Side-chain swaps in a minibinder against endoribonuclease YbeY

The binder covers a surface of YbeY, an endoribonuclease from the Parcubacteria group, that spans several strands, the edge of a helix and a loop of mixed hydrophobic and acidic residues. It is a helical protein of 70 residues that meets this surface mainly through its third and fourth helices.

Target sequence: MVVRSLDRRLARYEKPLRRTAEGFFKFHHMSKEIEIYLVNSSQMRRLNFKYRGVDKPTDVLAVESLKFPGEEDFLGEVYLNPSFLKSKPYDIHYILVHGLLHLLGFTHQKKGDNMKMEKREKEVLKWLEHRY

Starting binder sequence: NEDLDAFDEDEITEKIRELFKELEKERKKEGTKKEAKKEAIKKAAKYRKKYKPTKRQMRAIRKFIRWLLA

The two are predicted to dock like this:
Amino acid sequence: MVVRSLDRRLARYEKPLRRTAEGFFKFHHMSKEIEIYLVNSSQMRRLNFKYRGVDKPTDVLAVESLKFPGEEDFLGEVYLNPSFLKSKPYDIHYILVHGLLHLLGFTHQKKGDNMKMEKREKEVLKWLEHRY
Amino acid sequence: NEDLDAFDEDEITEKIRELFKELEKERKKEGTKKEAKKEAIKKAAKYRKKYKPTKRQMRAIRKFIRWLLA
């Protein structure tokens, strides 16, 4: 598992987010490789433009694995922008769990999937709060 | 190359740079993103078998290919 800041001012998020991601995979009984990057809004804007054609920052960008050689257990990459969350009713841990659920394929289901995803997000975060 | 995200730049050898140049050249020839993806992954698998790069080097190659195909 990789958790790394691409802006040194965001390094303080690395340990808490690593714990959340580890708990996420424990909750789902999974052993998967993941890369989680903390980025500023300028970096996120560039990534969002490159991957989605949208020239604006966002809170999270989840990028699926290419099924690359030697990376069969690699789930994908999650980019997180903490500065975007200052005006939001959710925190960085919530949006990380959201991004990870996207990579597990929760978004391949029909219109009701947002409610199922929100329920799972709450379950994971509640479980992490009570974990010792 | 700013678009590689500096995260694994110290892992980029001359052999990997040669691979990147080949991938860029092939991308200009490829018609669809699906065809370009298939060829890029095939070249990466051949490279992995021949040169046995480290896990960090393979990560750098993956990031380049994802950037190239985006």
């Amino acid at each position: 598992m990789v958790v790394r800041s691409l802006d040194r001012r965001l390094a303080r998020y690395e340990k808490p987010l690593r714990r959340t991601a580890e708990g996420f995979f424990k909750f789902h009984h999974m052993s998967k490789e993941i890369e989680i990057y903390l980025v500023n809004s300028s970096q996120m804007r560039r990534l969002n433009f490159k991957y989605r054609g949208v020239d604006k920052p966002t809170d999270v960008l989840a990028v699926e694995s290419l099924k690359f050689p030697g990376e069969e257990d690699f789930l994908g990459e999650v980019y997180l922008n903490p500065s975007f969350l200052k005006s939001k009713p959710y925190d960085i841990h919530y949006i990380l769990v959201h991004g990870l659920l996207h990579l597990l394929g929760f978004t391949h289901q029909k219109k009701g999937d947002n409610m199922k995803m929100e329920k799972r997000e709450k379950e994971v975060l509640k479980w992490l709060e009570h974990r010792y | 190359n700013e678009d590689l995200d500096a995260f694994d730049e110290d892992e980029i050898t001359e052999k990997i740079r040669e691979l990147f140049k080949e991938l860029e050249k092939e991308r200009k020839k490829e018609g669809t993103k699906k065809e370009a993806k298939k060829e890029a992954i095939k070249k990466a698998a051949k490279y992995r078998k021949k040169y046995k790069p480290t896990k960090r080097q393979m990560r750098a190659i993956r990031k380049f290919i994802r950037w190239l195909l985006a």

All structures and outcomes are computed, and none is confirmed by experiment. Each design carries swaps in the binder and is compared with the reference, the best design up to that point.

(1) The variant combining Asp5 to Glu, Phe7 to Ala, Lys37 to Ile and Ala44 to Lys is predicted to bind worse than the starting binder. Originally, Asp5 forms a salt bridge with target Arg46, Phe7 lies against target Arg4 and Leu6, Lys37 grazes target Leu66, and Ala44 meets target Phe68. The variant cannot be placed reliably. Losing a ring or putting a charge beside Phe68 could hurt, but no single swap can be blamed.

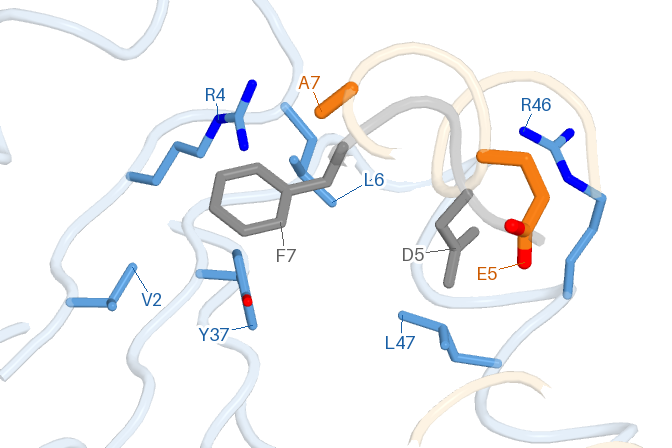
Phe7 to Ala and Asp5 to Glu near target Arg4, Leu6 and Arg46, with old side chains gray, new ones orange and target residues blue. These views use one predicted model apiece and draw its polar contacts as dashes; the description keeps to bonds found in a majority of the models.

(2) If Arg66 to His is engineered into the binder, the target is expected to find it an about equally tight partner. In helix 4, histidine keeps arginine's contacts with target Tyr51, Val63 and Leu66 and its hydrogen bond to the target's Glu64 backbone. The salt bridge to target Glu77 disappears, as do binder Phe7's contacts, suggesting that neither is essential. The reference stands.

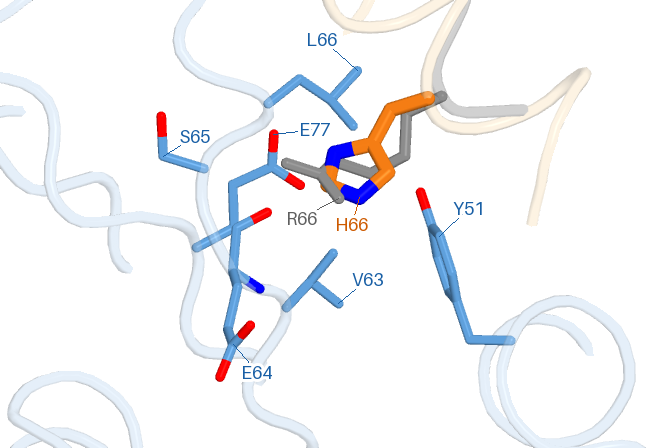
Arg66 to His, with target Tyr51, Val63, Glu64, Leu66 and Glu77.

(3) For Ile61 to Asn, predicted affinity is lower than the reference's. Ile61, in helix 4, is one of several binder residues surrounding target Phe68. A polar amide is probably a poor neighbor for that ring, although the variant's position on the target is uncertain.

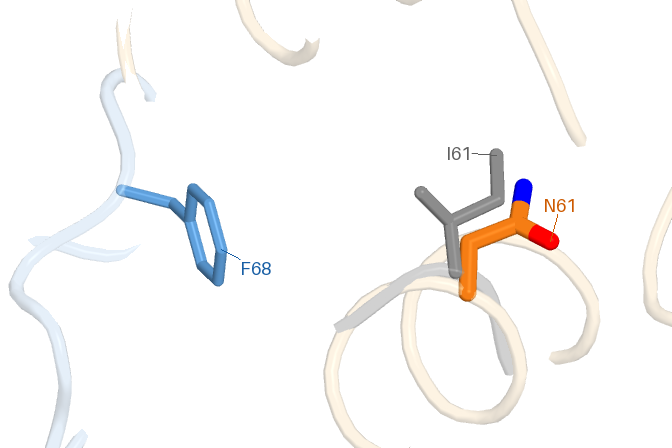
Ile61 to Asn, with target Phe68.

(4) The Ile41 to Trp variant is modelled as a weaker binder. Ile41 rests against target Pro69 from helix 3, and no dependable arrangement emerges with tryptophan. The much larger indole may crowd the target loop.

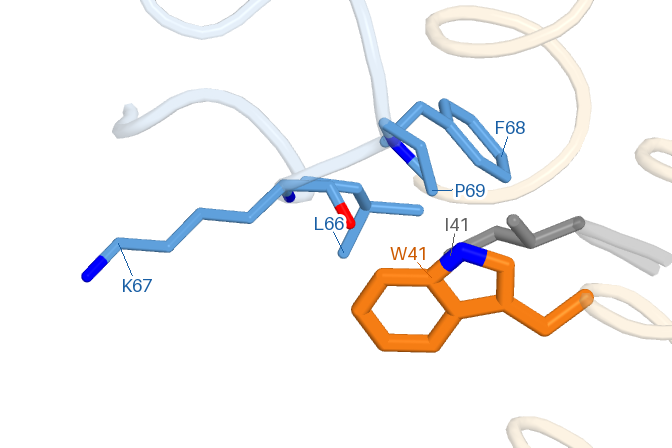
Ile41 to Trp, with target Leu66 through Pro69.

(5) With Ala45 to Glu, Arg48 to Lys, Lys52 to Pro and Arg62 to Leu built in, the binder is expected to hold about as tightly, and the reference stays. Leu62 gives up salt bridges to target Glu35, Glu71 and Glu77 but still touches target Phe68 and Glu71. Position 45 moves from target Pro69 to Phe68, position 48 leaves target Pro69 and Gly70, and position 52 has no lasting contact either way. The binder shifts and its Asp8 pairs with target Arg4, so gains may offset losses.

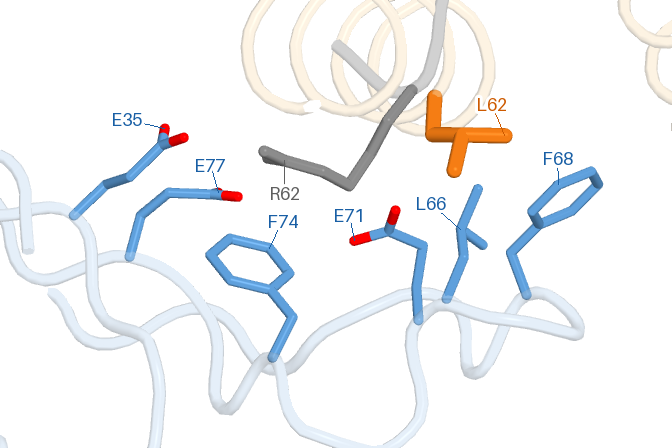
Arg62 to Leu, with target Glu35, Phe68, Glu71 and Glu77.

(6) For Phe7 to Leu, computed affinity is lower. The binder's loop loses the ring that lies against target Arg4 and Leu6, and the complex becomes uncertain. Design 1 also removes this ring, which suggests that an aromatic residue matters here. The contacts alone do not explain why, since designs 2 and 5 lose them without evident cost.

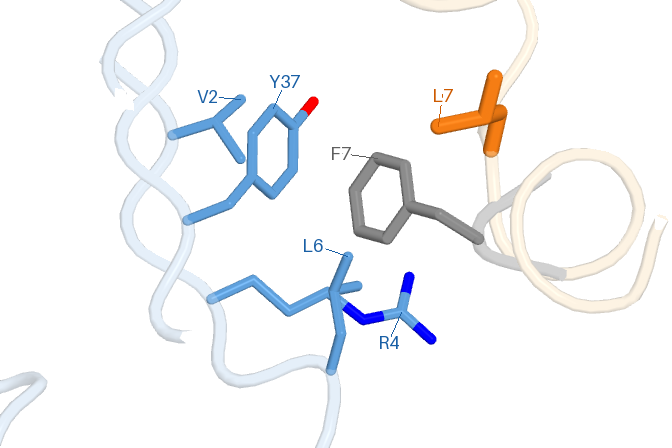
Phe7 to Leu, laid onto the earlier design's pose, with target Arg4, Leu6 and Tyr37.

(7) The Trp67 to Gln variant is predicted to bind about the same and is not kept. At the end of helix 4, glutamine still touches target Lys50, though a backbone hydrogen bond to it is lost. Binder Arg59 gains a salt bridge to target Glu35. A large ring appears unnecessary at this position.

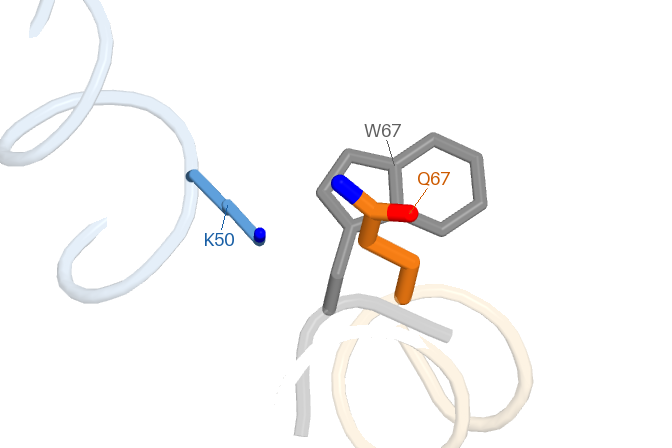
Trp67 to Gln, with target Lys50.

(8) Introducing Ala45 to Pro is expected to give the target a looser partner. Ala45 touches target Pro69 from within helix 3, whereas the variant has no well-defined placement. Proline lacks the backbone amide hydrogen that a helix uses, so it may distort this segment.

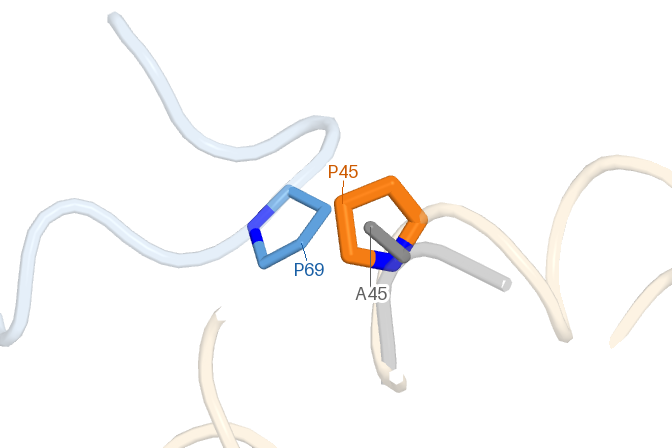
Ala45 to Pro, laid onto the earlier design's pose, with target Pro69.

(9) For Arg66 to Asn, predicted affinity is far higher, and this design becomes the reference. Asparagine keeps the hydrogen bond to the target's Glu64 backbone and the contact with Leu66, while releasing target Tyr51, Val63 and Glu77. The binder shifts: its Glu2 pairs with target Arg46, and its Ala6 meets target Tyr37 and forms a backbone hydrogen bond to it. Binder Phe7 loses its contacts, and Ala45 leaves target Pro69. Histidine keeps the same Glu64 bond without benefit, so the smaller amide may let the whole binder settle more favorably.

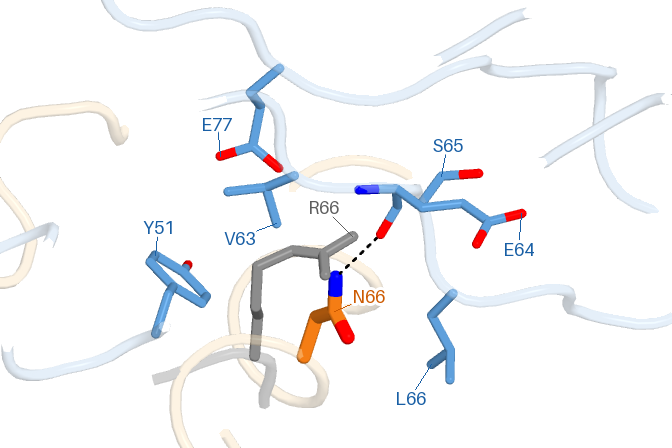
Arg66 to Asn, with target Tyr51, Val63, Glu64, Leu66 and Glu77.

(10) The variant carrying Glu2 to Asp, Lys37 to Phe, Ala45 to Lys and Asn66 to Phe is predicted to bind far worse. In the reference, Glu2 pairs with target Arg46, Lys37 touches target Leu66, Ala45 touches target Phe68, and Asn66 bonds to the target backbone. Phenylalanine's side chain cannot make that bond, a plausible cause, but the swaps are not separated and the new contacts are unresolved.

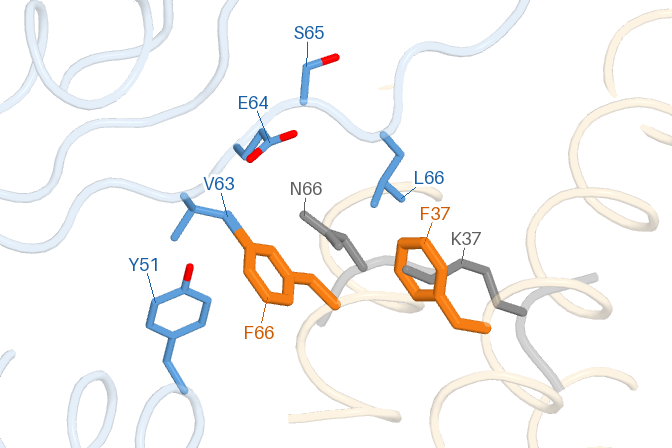
Asn66 to Phe and Lys37 to Phe, with target Tyr51, Glu64 and Leu66.

(11) If Arg59 to Gln is introduced, the target is expected to find the binder a far looser partner. Arg59, in helix 4, lies against target Phe74 and forms salt bridges with target Glu33 and Glu35. The variant cannot be positioned with confidence, perhaps because neutral glutamine forfeits the attraction to this acidic patch.

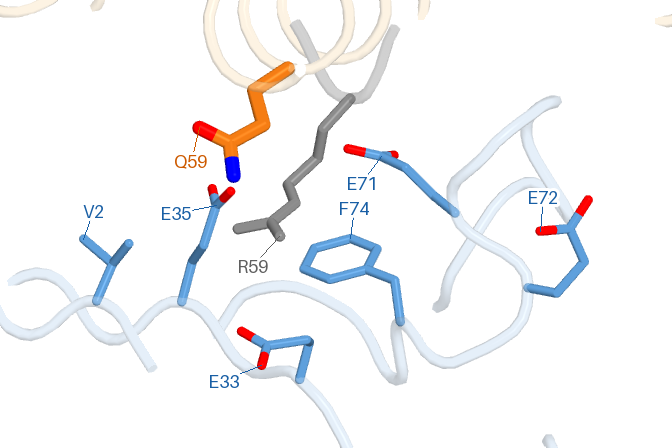
Arg59 to Gln, with target Glu33, Glu35 and Phe74.

(12) For Ala6 to Leu, computed affinity is higher, and the swap joins Asn66 in the reference. In helix 1, alanine sits against target Tyr37, whereas leucine reaches Gln43, Arg46 and Leu47 on the target helix, probably burying more nonpolar surface. Binder Asp5 hydrogen-bonds to target Gln43 and replaces binder Glu2 as the partner of Arg46. Binder Trp67 loses its backbone bond to target Lys50.

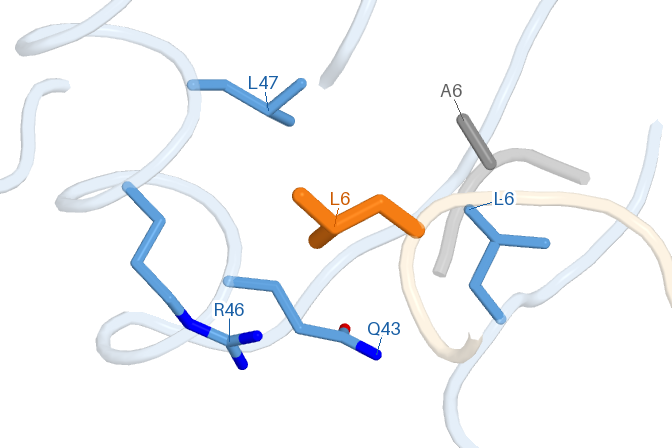
Ala6 to Leu, with the old binder laid onto the new pose beside target Gln43, Arg46 and Leu47.

(13) The variant with Asp3 to Phe, Ala40 to Leu, Arg59 to His and Arg62 to Leu is predicted to bind better, and all four swaps are carried forward. His59 loses arginine's salt bridges but stays against target Glu33 and Phe74 and hydrogen-bonds to target Glu71, so those bridges appear replaceable. Leu62 keeps target Phe68 and Glu71 while giving up Phe74 and bonds to the target backbone. Position 3 loses a salt bridge to target Arg46, and neither Phe3 nor Leu40 makes persistent contact. Binder Phe7 now meets target Leu6, Tyr37 and Tyr79, while Asp5 releases its partners. The gain cannot be assigned to one swap.

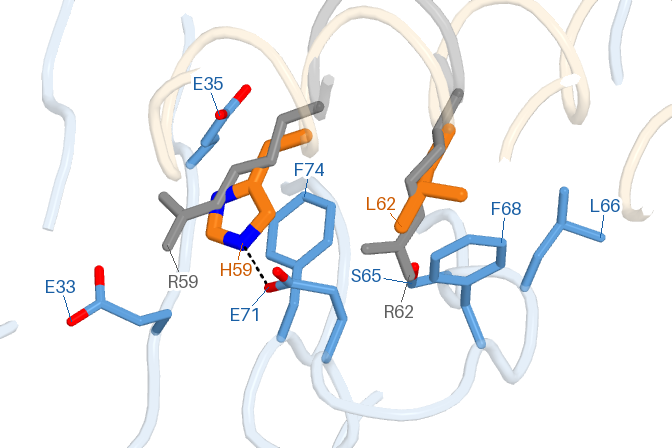
Arg62 to Leu and Arg59 to His, with target Glu33, Phe68, Glu71 and Phe74.

(14) Building in Ile65 to Tyr is expected to make a looser partner. Both side chains touch target Leu66 from helix 4, so the contacts do not explain the loss. The larger, more polar phenol may simply fit less well.

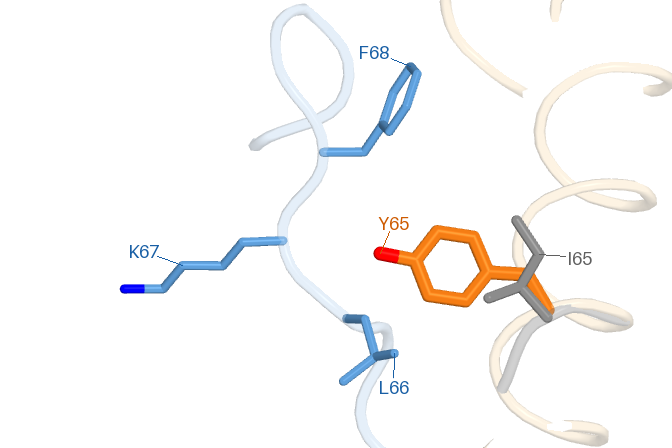
Ile65 to Tyr, with target Leu66, Lys67 and Phe68.

(15) For Leu6 to Thr, predicted affinity is similar, and leucine stays. Threonine leaves the target helix for the target's own Leu6 and Tyr37, with a backbone hydrogen bond to the latter. Binder Phe7 loses its contacts, while binder Glu2 takes over target Gln43, Arg46 and Leu47. This rearrangement may compensate for the missing leucine.

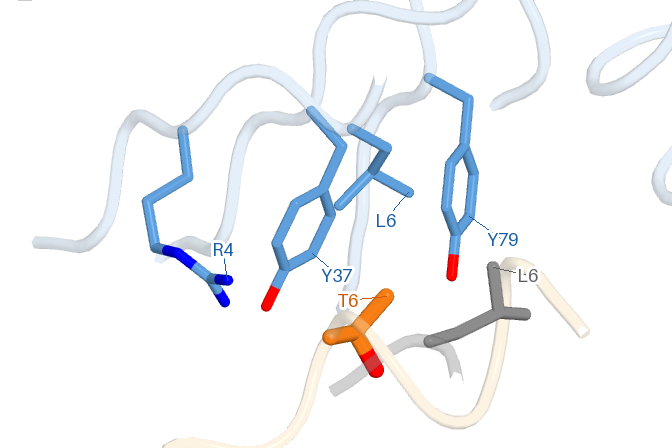
Leu6 to Thr, with the old binder laid onto the new pose beside target Leu6, Tyr37 and Tyr79.

(16) The Leu6 to Ile variant is modelled as binding about the same, leaving the reference unchanged. Isoleucine retains target Arg46 but not Gln43 or Leu47. As with threonine, leucine's exact contacts seem dispensable.

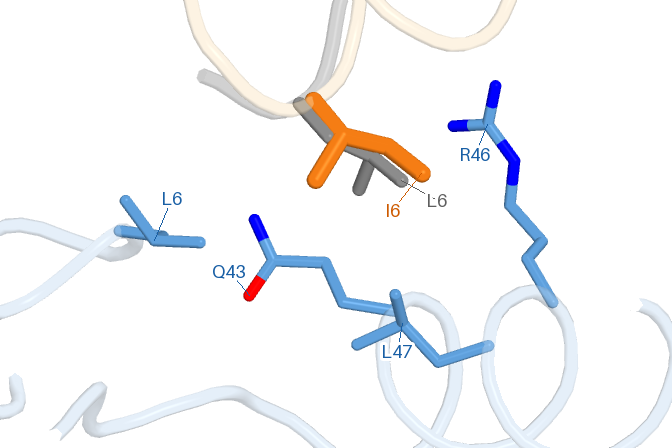
Leu6 to Ile, with target Gln43, Arg46 and Leu47.

The best design overall is design 13, which has a confidently modelled interface and is predicted to bind far better than the start. It carries Asp3 to Phe, Ala6 to Leu, Ala40 to Leu, Arg59 to His, Arg62 to Leu and Arg66 to Asn.

Final binder sequence: NEFLDLFDEDEITEKIRELFKELEKERKKEGTKKEAKKELIKKAAKYRKKYKPTKRQMHAILKFINWLLA

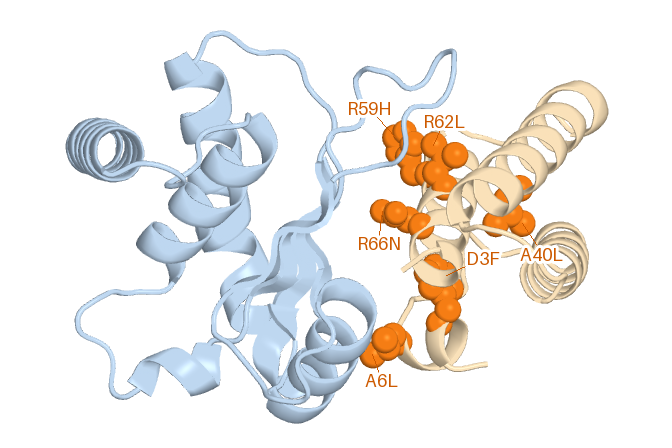
The final complex, with the target pale blue, the binder pale orange and side chains that differ from the start as orange spheres.

The predictions favor a largely nonpolar cradle for target Phe68 and Leu66, built from binder Ile41, Ala44, Ala45, Met58, Leu62 and Ile65, with Ile61 retained. At binder position 66 they favor a short amide that hydrogen-bonds to the target's Glu64 backbone. Near the binder's N terminus they favor an aromatic ring at position 7 and something larger than alanine at position 6, where leucine, isoleucine and threonine perform alike.

Against the target's acidic patch, the favored designs present basic or hydrogen-bonding side chains: binder Lys55, Arg56 and Lys63, with arginine at 59 or, alongside the other swaps of design 13, histidine. Binder position 67 tolerates glutamine. The predictions disfavor bulky rings at 41 and 65, asparagine at 61, proline at 45 and glutamine at 59.